Target, a DUF771 domain-containing protein from Lactococcus: MEQQMLTAQVTLVIPEDKVLIDKVEYQELKKSHLVTIDSMQEFCSYAGWSPDTMTKILLKPSIRNSIDIERNEEGWAYYGLGQGNHWWFLAEQAMDFIKNDLKKYIGK
Binder, the starting nanobody: QVQLQESGGGLVQAGGSLRLSCVASGRTISNDLVVWFRQAPGKERKFVAAINGSRIFYAESVKGRFTISRDNAKNTVHLQMNSLKPEDTAVYYCHSVSRETSKRYWGKGTQVTVSS

Predicted complex (target, then binder):
């Protein structure tokens, strides 16, 4: 046997308010418990787009009139425009938009 | 059949306080997202405050004056409105989103009028 190995015993203390889970399990739990997406940055992390690009798309009047919760009872996005406000989204509808509708705007 | 009922509105002088309540019948709302909106005559509906578990959001125009809270024992969400201004005059609507089904419910609204 020619393989060299160094082994060290390390004790890691998990804080009382934390747990260890794998990343895939964490993402499944996070997704299954979402009711809101609490920022433009978080929304963009699911879509794989920059906040600037996503904001331009969501500000198009045809899209905003449909999804802005202040303009449409069926809306699912709060437009956090202006100082001190920030975006939030209803998660189910927002994730559906990313999955099914966002591709329409990629081919600029 | 699920219904949301707002109460606690009324006429109050500027600087005064009101406490709105939103009670659901037909289901427990203790784990729902609950949002307060308001709409002044001739204006678009505006977000006021939301509570989703431990997460609370406020519109900037009401931060520091309004407090949203949940009373699970009474199946109720409250909006405490302090330091009221004439521009707070509106019909206030309660909106809930079921955590279990994602179904959305709207109340019929309660009038708040703040006089100068």
């Amino acid at each position: 046997m020619e393989q060299q190995m160094l082994t060290a015993q390390v004790t890691l203390v998990i804080p009382e308010d934390k747990v260890l889970i794998d990343k895939v399990e964490y993402q499944e739990l996070k997704k299954s418990h979402l009711v809101t997406i609490d920022s433009m940055q978080e929304f963009c992390s699911y879509a794989g787009w920059s906040p600037d690009t996503m904001t331009k798309i969501l500000l198009k009047p045809s899209i905003r009139n449909s999804i802005d919760i202040e303009r449409n009872e069926e809306g699912w996005a709060y437009y956090g425009l202006g100082q001190g406000n920030h975006w939030w989204f209803l998660a189910e509808q927002a994730m559906d938009f990313i999955k099914n509708d966002l591709k329409k705007y990629i081919g600029k | 059949q699920v219904q949301l009922q707002e109460s606690g509105g009324g006429l109050v002088q500027a600087g005064g306080s009101l406490r709105l309540s939103c009670v659901a019948s037909g289901r427990t709302i203790s784990n729902d997202l609950v949002v307060w909106f308001r709409q002044a005559p001739g204006k678009e509906r505006k977000f006021v405050a939301a509570i989703n578990g431990s997460r609370i959001f406020y519109a900037e125009s009401v931060k520091g004056r309004f407090t949203i809270s949940r009373d699970n024992a009474k199946n109720t969400v409250h909006l405490q409105m302090n330091s009221l201004k004439p521009e707070d005059t509106a019909v206030y609507y309660c909106h809930s989103v079921s955590r279990e089904t994602s179904k959305r419910y709207w109340g019929k609204g309660t009038q708040v009028t703040v006089s100068s």

Structures and rankings alike are computed here, not measured: every verdict on binding is a prediction that rests on a modelled interface score. Residue numbers simply count along each chain as shown, so the nanobody's do not follow an antibody numbering scheme.

The site on the target is built mostly from loops. One stretch offers Val35, Thr36 and Asp38; another runs from Ile69 to Gly75 and is rich in charge; a third carries Gly84, Asn85, Trp88 and Leu90, with Glu92 just beyond on a helix. In the starting model, the binder's CDR1 and CDR2 cover the first stretch, with Leu33 on Val35 and Thr36, Asn52 hydrogen-bonded to Thr36, and Arg55 paired with Asp38. CDR3 reaches Leu90, Glu92 and the backbone of Glu73 to Gly75. Framework residues take part too: Arg45 holds Glu73, and Phe47 rests on Tyr78 and Trp88.

### Leu33→Tyr

This CDR1 swap leaves the predicted affinity about level, and Leu33 stays in the running best. The leucine makes nonpolar contact with the target's Val35 and Thr36. The tyrosine keeps Thr36, adds Trp88 and hydrogen-bonds to Asp38, but the whole pose shifts and Phe47 loses Tyr78 and Trp88. Gains and losses probably offset each other.

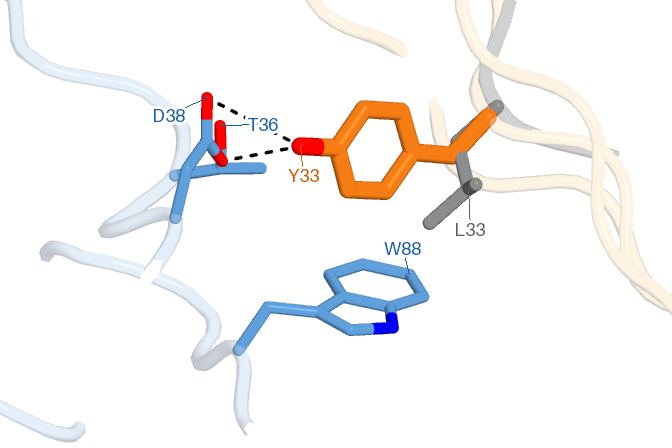
Leu33→Tyr, with the old binder laid onto the new pose: old side chain gray, new one orange, and the target's Thr36, Asp38 and Trp88 blue. Each close-up shows one of several predicted models, with close polar atoms joined by dashes; the text counts only contacts that most of the models share.

### Ala59→Thr

Late in CDR2, this variant ranks about even with the running best, which keeps Ala59. The alanine comes only lightly near the target's Asn85. Threonine brings a hydroxyl and hydrogen-bonds to Asn85, yet the score hardly moves. One extra polar contact at this spot seems to be worth little by itself.

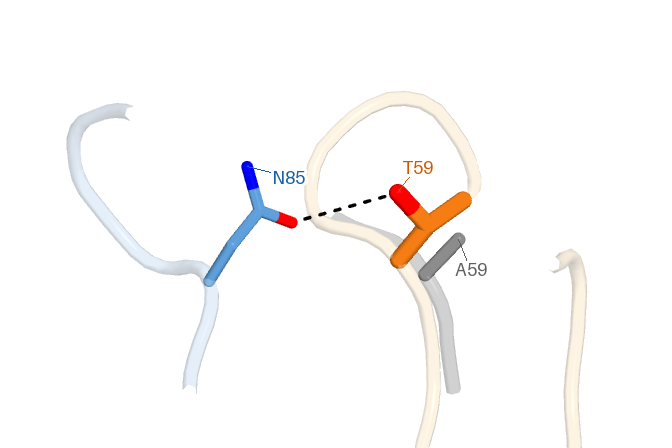
Ala59→Thr beside the target's Asn85.

### Arg55→Tyr

By the score, this CDR2 variant is far inferior, so Arg55 stays. The arginine forms a salt bridge with the target's Asp38. With tyrosine, the model settles on no trustworthy arrangement, so there are no new contacts to read. A likely reason is the loss of a positive charge facing an acidic residue.

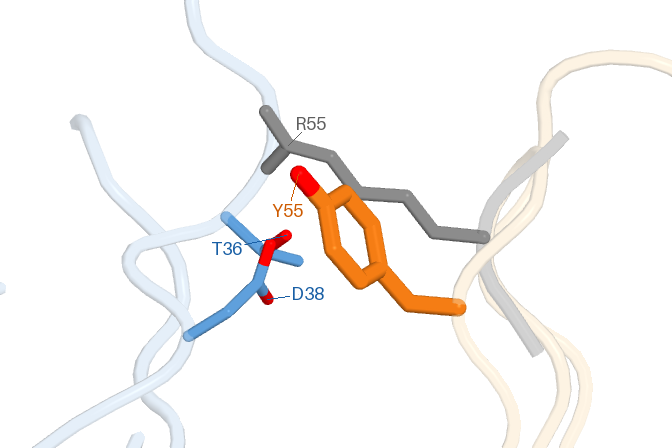
Arg55→Tyr near the target's Thr36 and Asp38.

### Arg104→Thr

Predicted affinity holds roughly steady with this CDR3 swap, and Arg104 is retained. The arginine side chain hydrogen-bonds to the backbone of the target's Glu73, Glu74 and Gly75. The shorter threonine gives all that up and only grazes Leu90 and Gln93. Small gains appear elsewhere, such as Trp106 on Ile69, and may compensate.

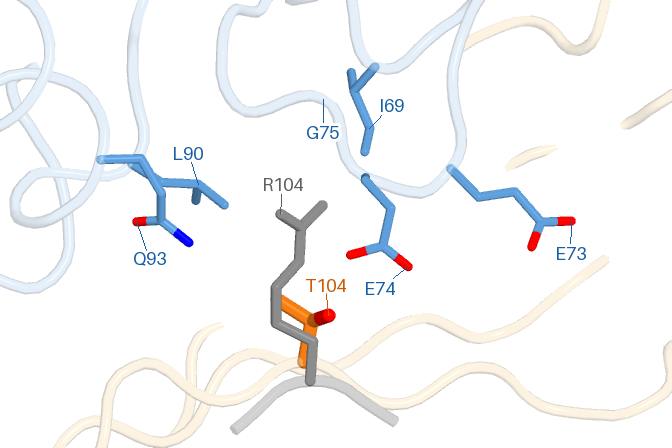
Arg104→Thr among the target's Ile69, Glu73, Glu74, Gly75, Leu90 and Gln93.

### Ala59→His

The same CDR2 position now takes a histidine, and the variant ranks better. His59 is carried forward into the running best. The direct contacts explain little: alanine brushes Asn85, while histidine lightly touches both Asn85 and Tyr78. The larger aromatic ring may simply fill more of the space there, but that is a tentative reading.

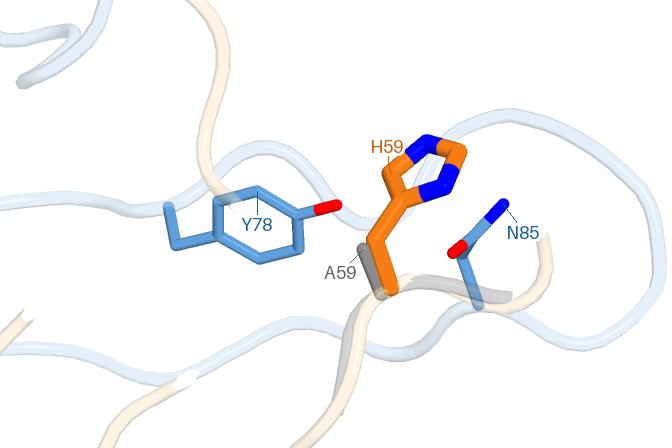
Ala59→His beside the target's Tyr78 and Asn85.

### Asn52→Leu

In CDR2, this swap makes the predicted affinity fall sharply, and Asn52 stays. The asparagine hydrogen-bonds to the target's Thr36. The leucine variant yields no reliable pose, so its contacts cannot be compared. Leucine cannot form a side-chain hydrogen bond, which probably matters beside a polar threonine.

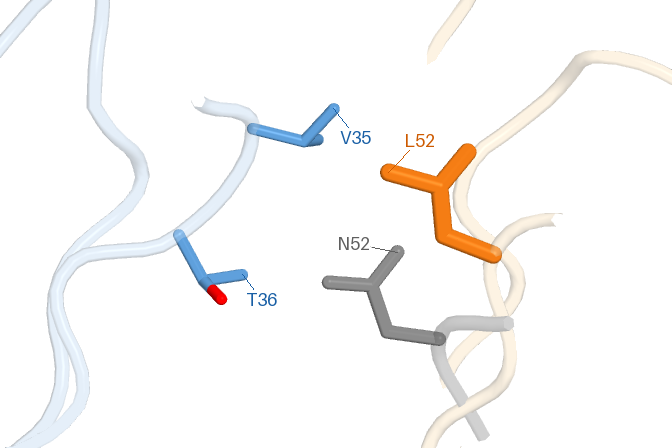
Asn52→Leu near the target's Val35 and Thr36.

### Phe57→Leu

Neither superior nor inferior by the score, this CDR2 variant is not carried forward. Phe57 lies against the target's Asp38 and Trp88. Leucine lets go of Asp38 but keeps Trp88, and Arg104 picks up Leu90. A fairly large nonpolar side chain, aromatic or not, appears to be enough to hold the tryptophan.

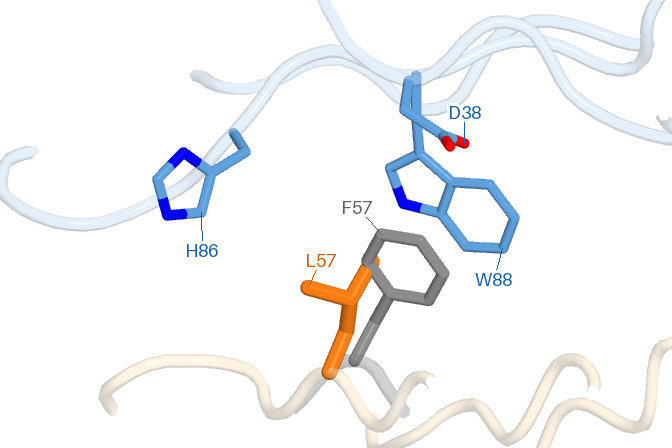
Phe57→Leu with the target's Asp38, His86 and Trp88.

### Val97→Lys

This CDR3 variant ranks far worse, and Val97 remains. The valine makes a nonpolar contact with the target's Leu90. With lysine in its place, the prediction offers no pose worth trusting. A long, charged side chain is probably a poor match for a spot where a compact nonpolar one meets leucine.

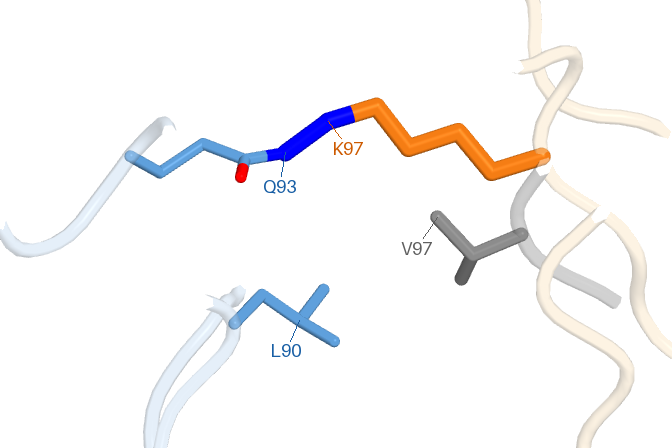
Val97→Lys near the target's Leu90 and Gln93.

### Phe57→Val

A smaller nonpolar residue at position 57 is far inferior by the score, so the phenylalanine stays. Phe57 touches the target's Asp38 and Trp88, but the valine variant gives no dependable model of the interface. Since leucine holds level here, the trouble is probably valine's smaller size rather than the loss of the aromatic ring.

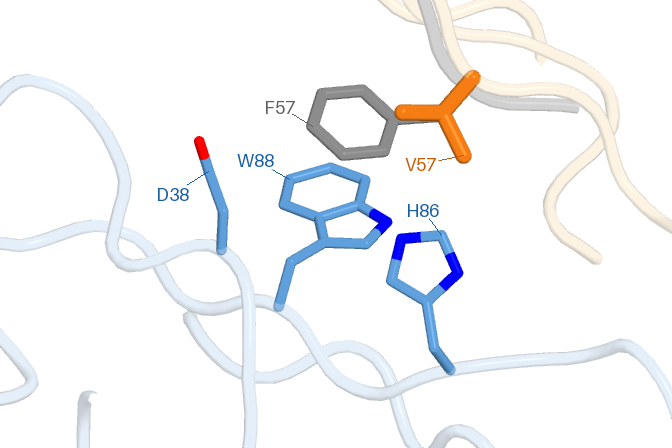
Phe57→Val, laid onto the earlier design's pose, with the target's Asp38, His86 and Trp88.

### Asn52→His

Predicted affinity decreases with this swap, though less steeply than with leucine, and Asn52 is kept. Histidine is polar, yet in the model it rests on the target's Val35 and no longer hydrogen-bonds to Thr36. Arg55 picks up a bond to Thr36, while Leu33 and Ala50 both lose Trp88. The replacement bond does not seem to make up for what goes.

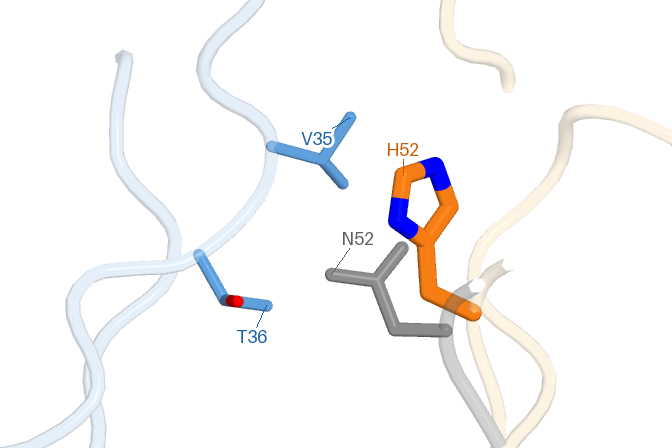
Asn52→His near the target's Val35 and Thr36.

### Arg99→His

Here in CDR3 the variant is superior by the score, and His99 joins His59 in the running best. The direct contacts would not suggest it. Arg99 touches the target's Ser32 and Val35 and hydrogen-bonds to the backbone of Ser32, whereas His99 only skims Val35. Elsewhere, the binder's own Val35 gains Trp88 and Ser102 gains a contact with Glu92, but Leu33, Ala50 and Phe57 all lose Trp88. The cause stays open.

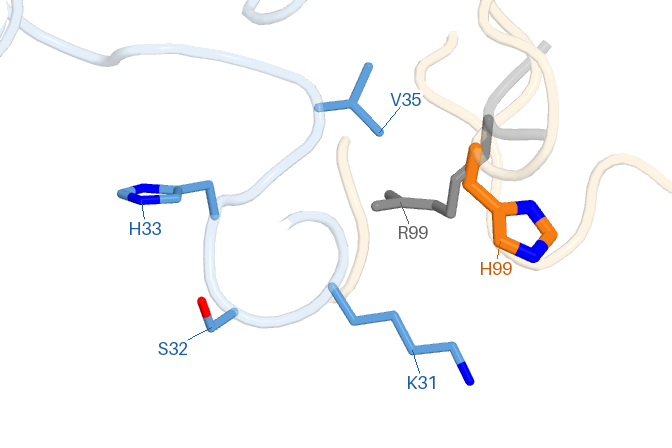
Arg99→His near the target's Lys31, Ser32, His33 and Val35.

### Arg55→Asn

Shortening this CDR2 side chain makes the variant rank worse, though not as badly as tyrosine did, and Arg55 stays. Asparagine still hydrogen-bonds to the target's Asp38 but, being neutral, cannot form the salt bridge. Nearby gains, Arg45 with Glu73 and Ala50 on Trp88, do not rescue it. Charge again looks important opposite Asp38.

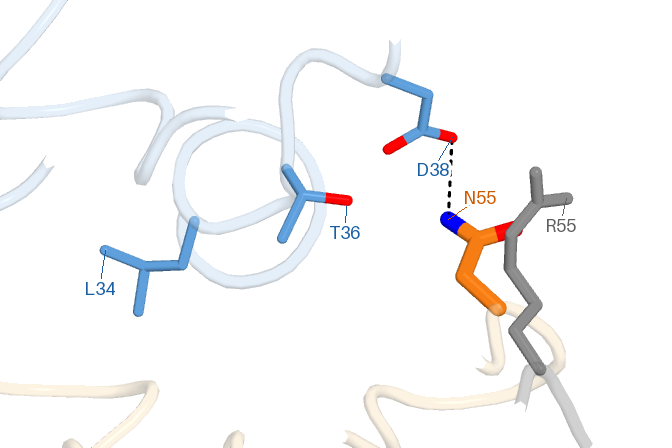
Arg55→Asn near the target's Leu34, Thr36 and Asp38.

### Asn52→Leu, on the newer background

With His59 and His99 in place, the leucine swap is again far inferior, and Asn52 stays. This time the contacts can be read: Leu52 lies on the target's Val35, and the hydrogen bond to Thr36 is gone. Leu33 regains Trp88 and Arg45 pairs with Glu73, yet the score still drops. The added nonpolar contact apparently does not replace the polar one.

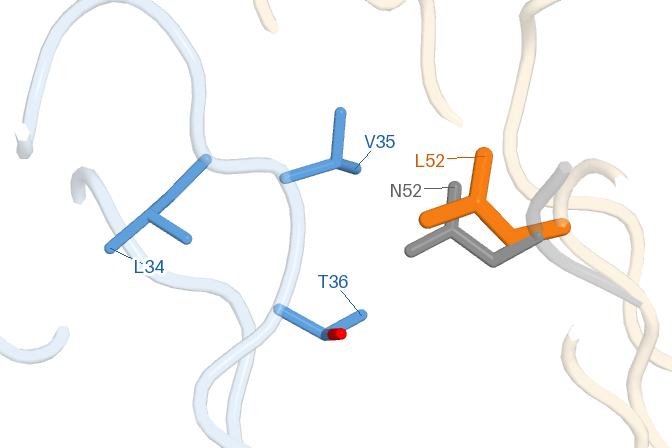
Asn52→Leu on the newer background, with the target's Leu34, Val35 and Thr36.

### Val97→Met

Predicted affinity declines with this CDR3 swap, and Val97 is retained. Valine sits against the target's Val35 and Leu90. Methionine keeps Leu90 and reaches Leu34, but the pose shifts, and Leu33 loses both Val35 and Thr36. Methionine is nonpolar, so charge cannot be the whole story at this position; extra length may also be unwelcome.

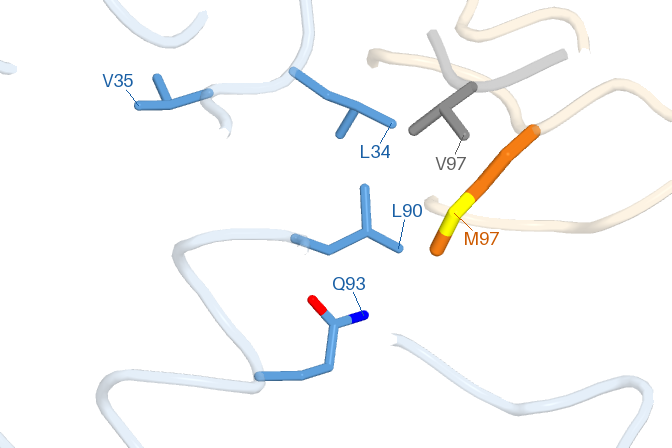
Val97→Met with the target's Leu34, Val35, Leu90 and Gln93.

### Ala50→Trp

In CDR2, this variant ranks better, and Trp50 is carried forward alongside His59 and His99. Ala50 has no lasting contact with the target in the running best. Tryptophan lies against Asp38 and Trp88, while Phe57 leaves Asp38 for His86 and Trp88. A large aromatic surface meeting the target's exposed tryptophan is a plausible source of the gain.

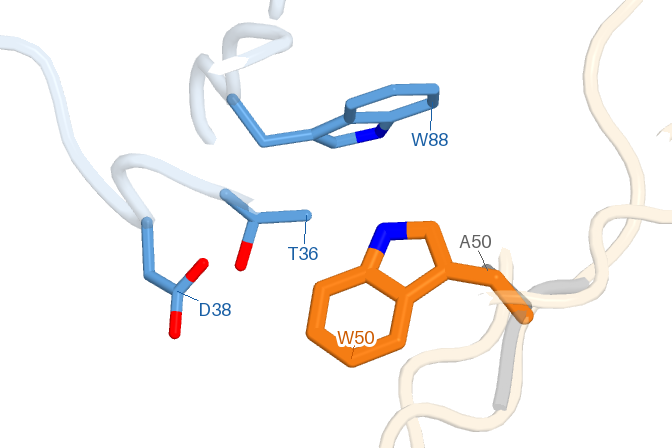
Ala50→Trp with the target's Thr36, Asp38 and Trp88.

### Arg104→Val

The score puts this CDR3 variant far below the running best, so Arg104 stays. The arginine hydrogen-bonds to the backbone of the target's Glu73, Glu74 and Gly75 and rests on Leu90. Valine merely grazes Leu90 and Gln93, although Trp106 gains a bond to the backbone of Glu73. Threonine lost the same bonds at little cost on the starting background, so their loss alone may not explain the drop; valine's nonpolar character may add to it.

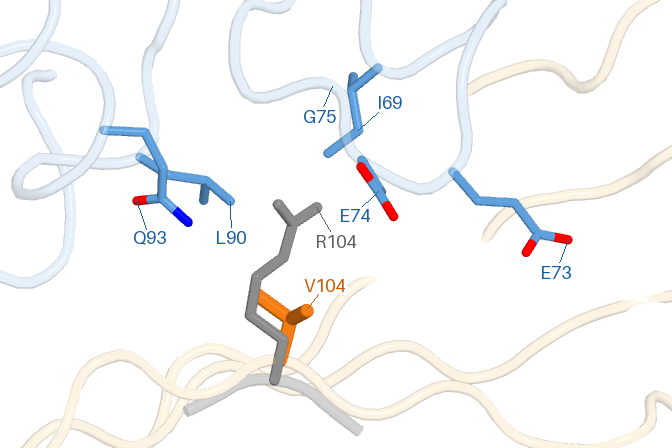
Arg104→Val among the target's Ile69, Glu73, Glu74, Gly75, Leu90 and Gln93.

### The best design and what the site wants

The overall best carries three swaps, Ala50→Trp, Ala59→His and Arg99→His, and ranks far better than the start: QVQLQESGGGLVQAGGSLRLSCVASGRTISNDLVVWFRQAPGKERKFVAWINGSRIFYHESVKGRFTISRDNAKNTVHLQMNSLKPEDTAVYYCHSVSHETSKRYWGKGTQVTVSS

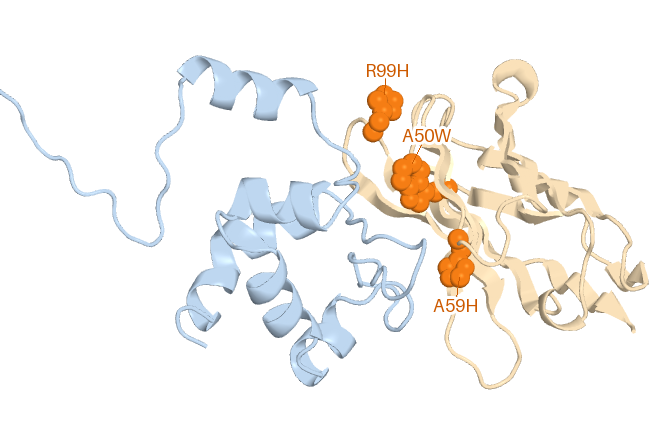
The whole final complex, target pale blue and binder pale orange, with the side chains that differ from the start as orange spheres.

The predictions favor a binder that meets the target's Trp88 with broad nonpolar surface. Tryptophan suits position 50, and position 57 wants phenylalanine or leucine, not the smaller valine. Beside it, the Thr36 and Asp38 stretch calls for polarity and charge: asparagine at 52, where leucine and histidine both rank worse, and arginine at 55, where neither tyrosine nor asparagine serves as well.

In CDR3, position 97 favors compact, nonpolar valine near Leu90 over longer lysine or methionine. Arginine is the safer choice at 104, though the evidence is mixed, since threonine and valine were judged on different backgrounds. Histidine is preferred at 59 and 99 for reasons the contacts leave unclear, and position 33 accepts leucine or tyrosine about equally. Framework residues Arg45, Phe47 and Glu60 also touch the target in the final model, but no swap tests them, so keeping them is a caution rather than a lesson.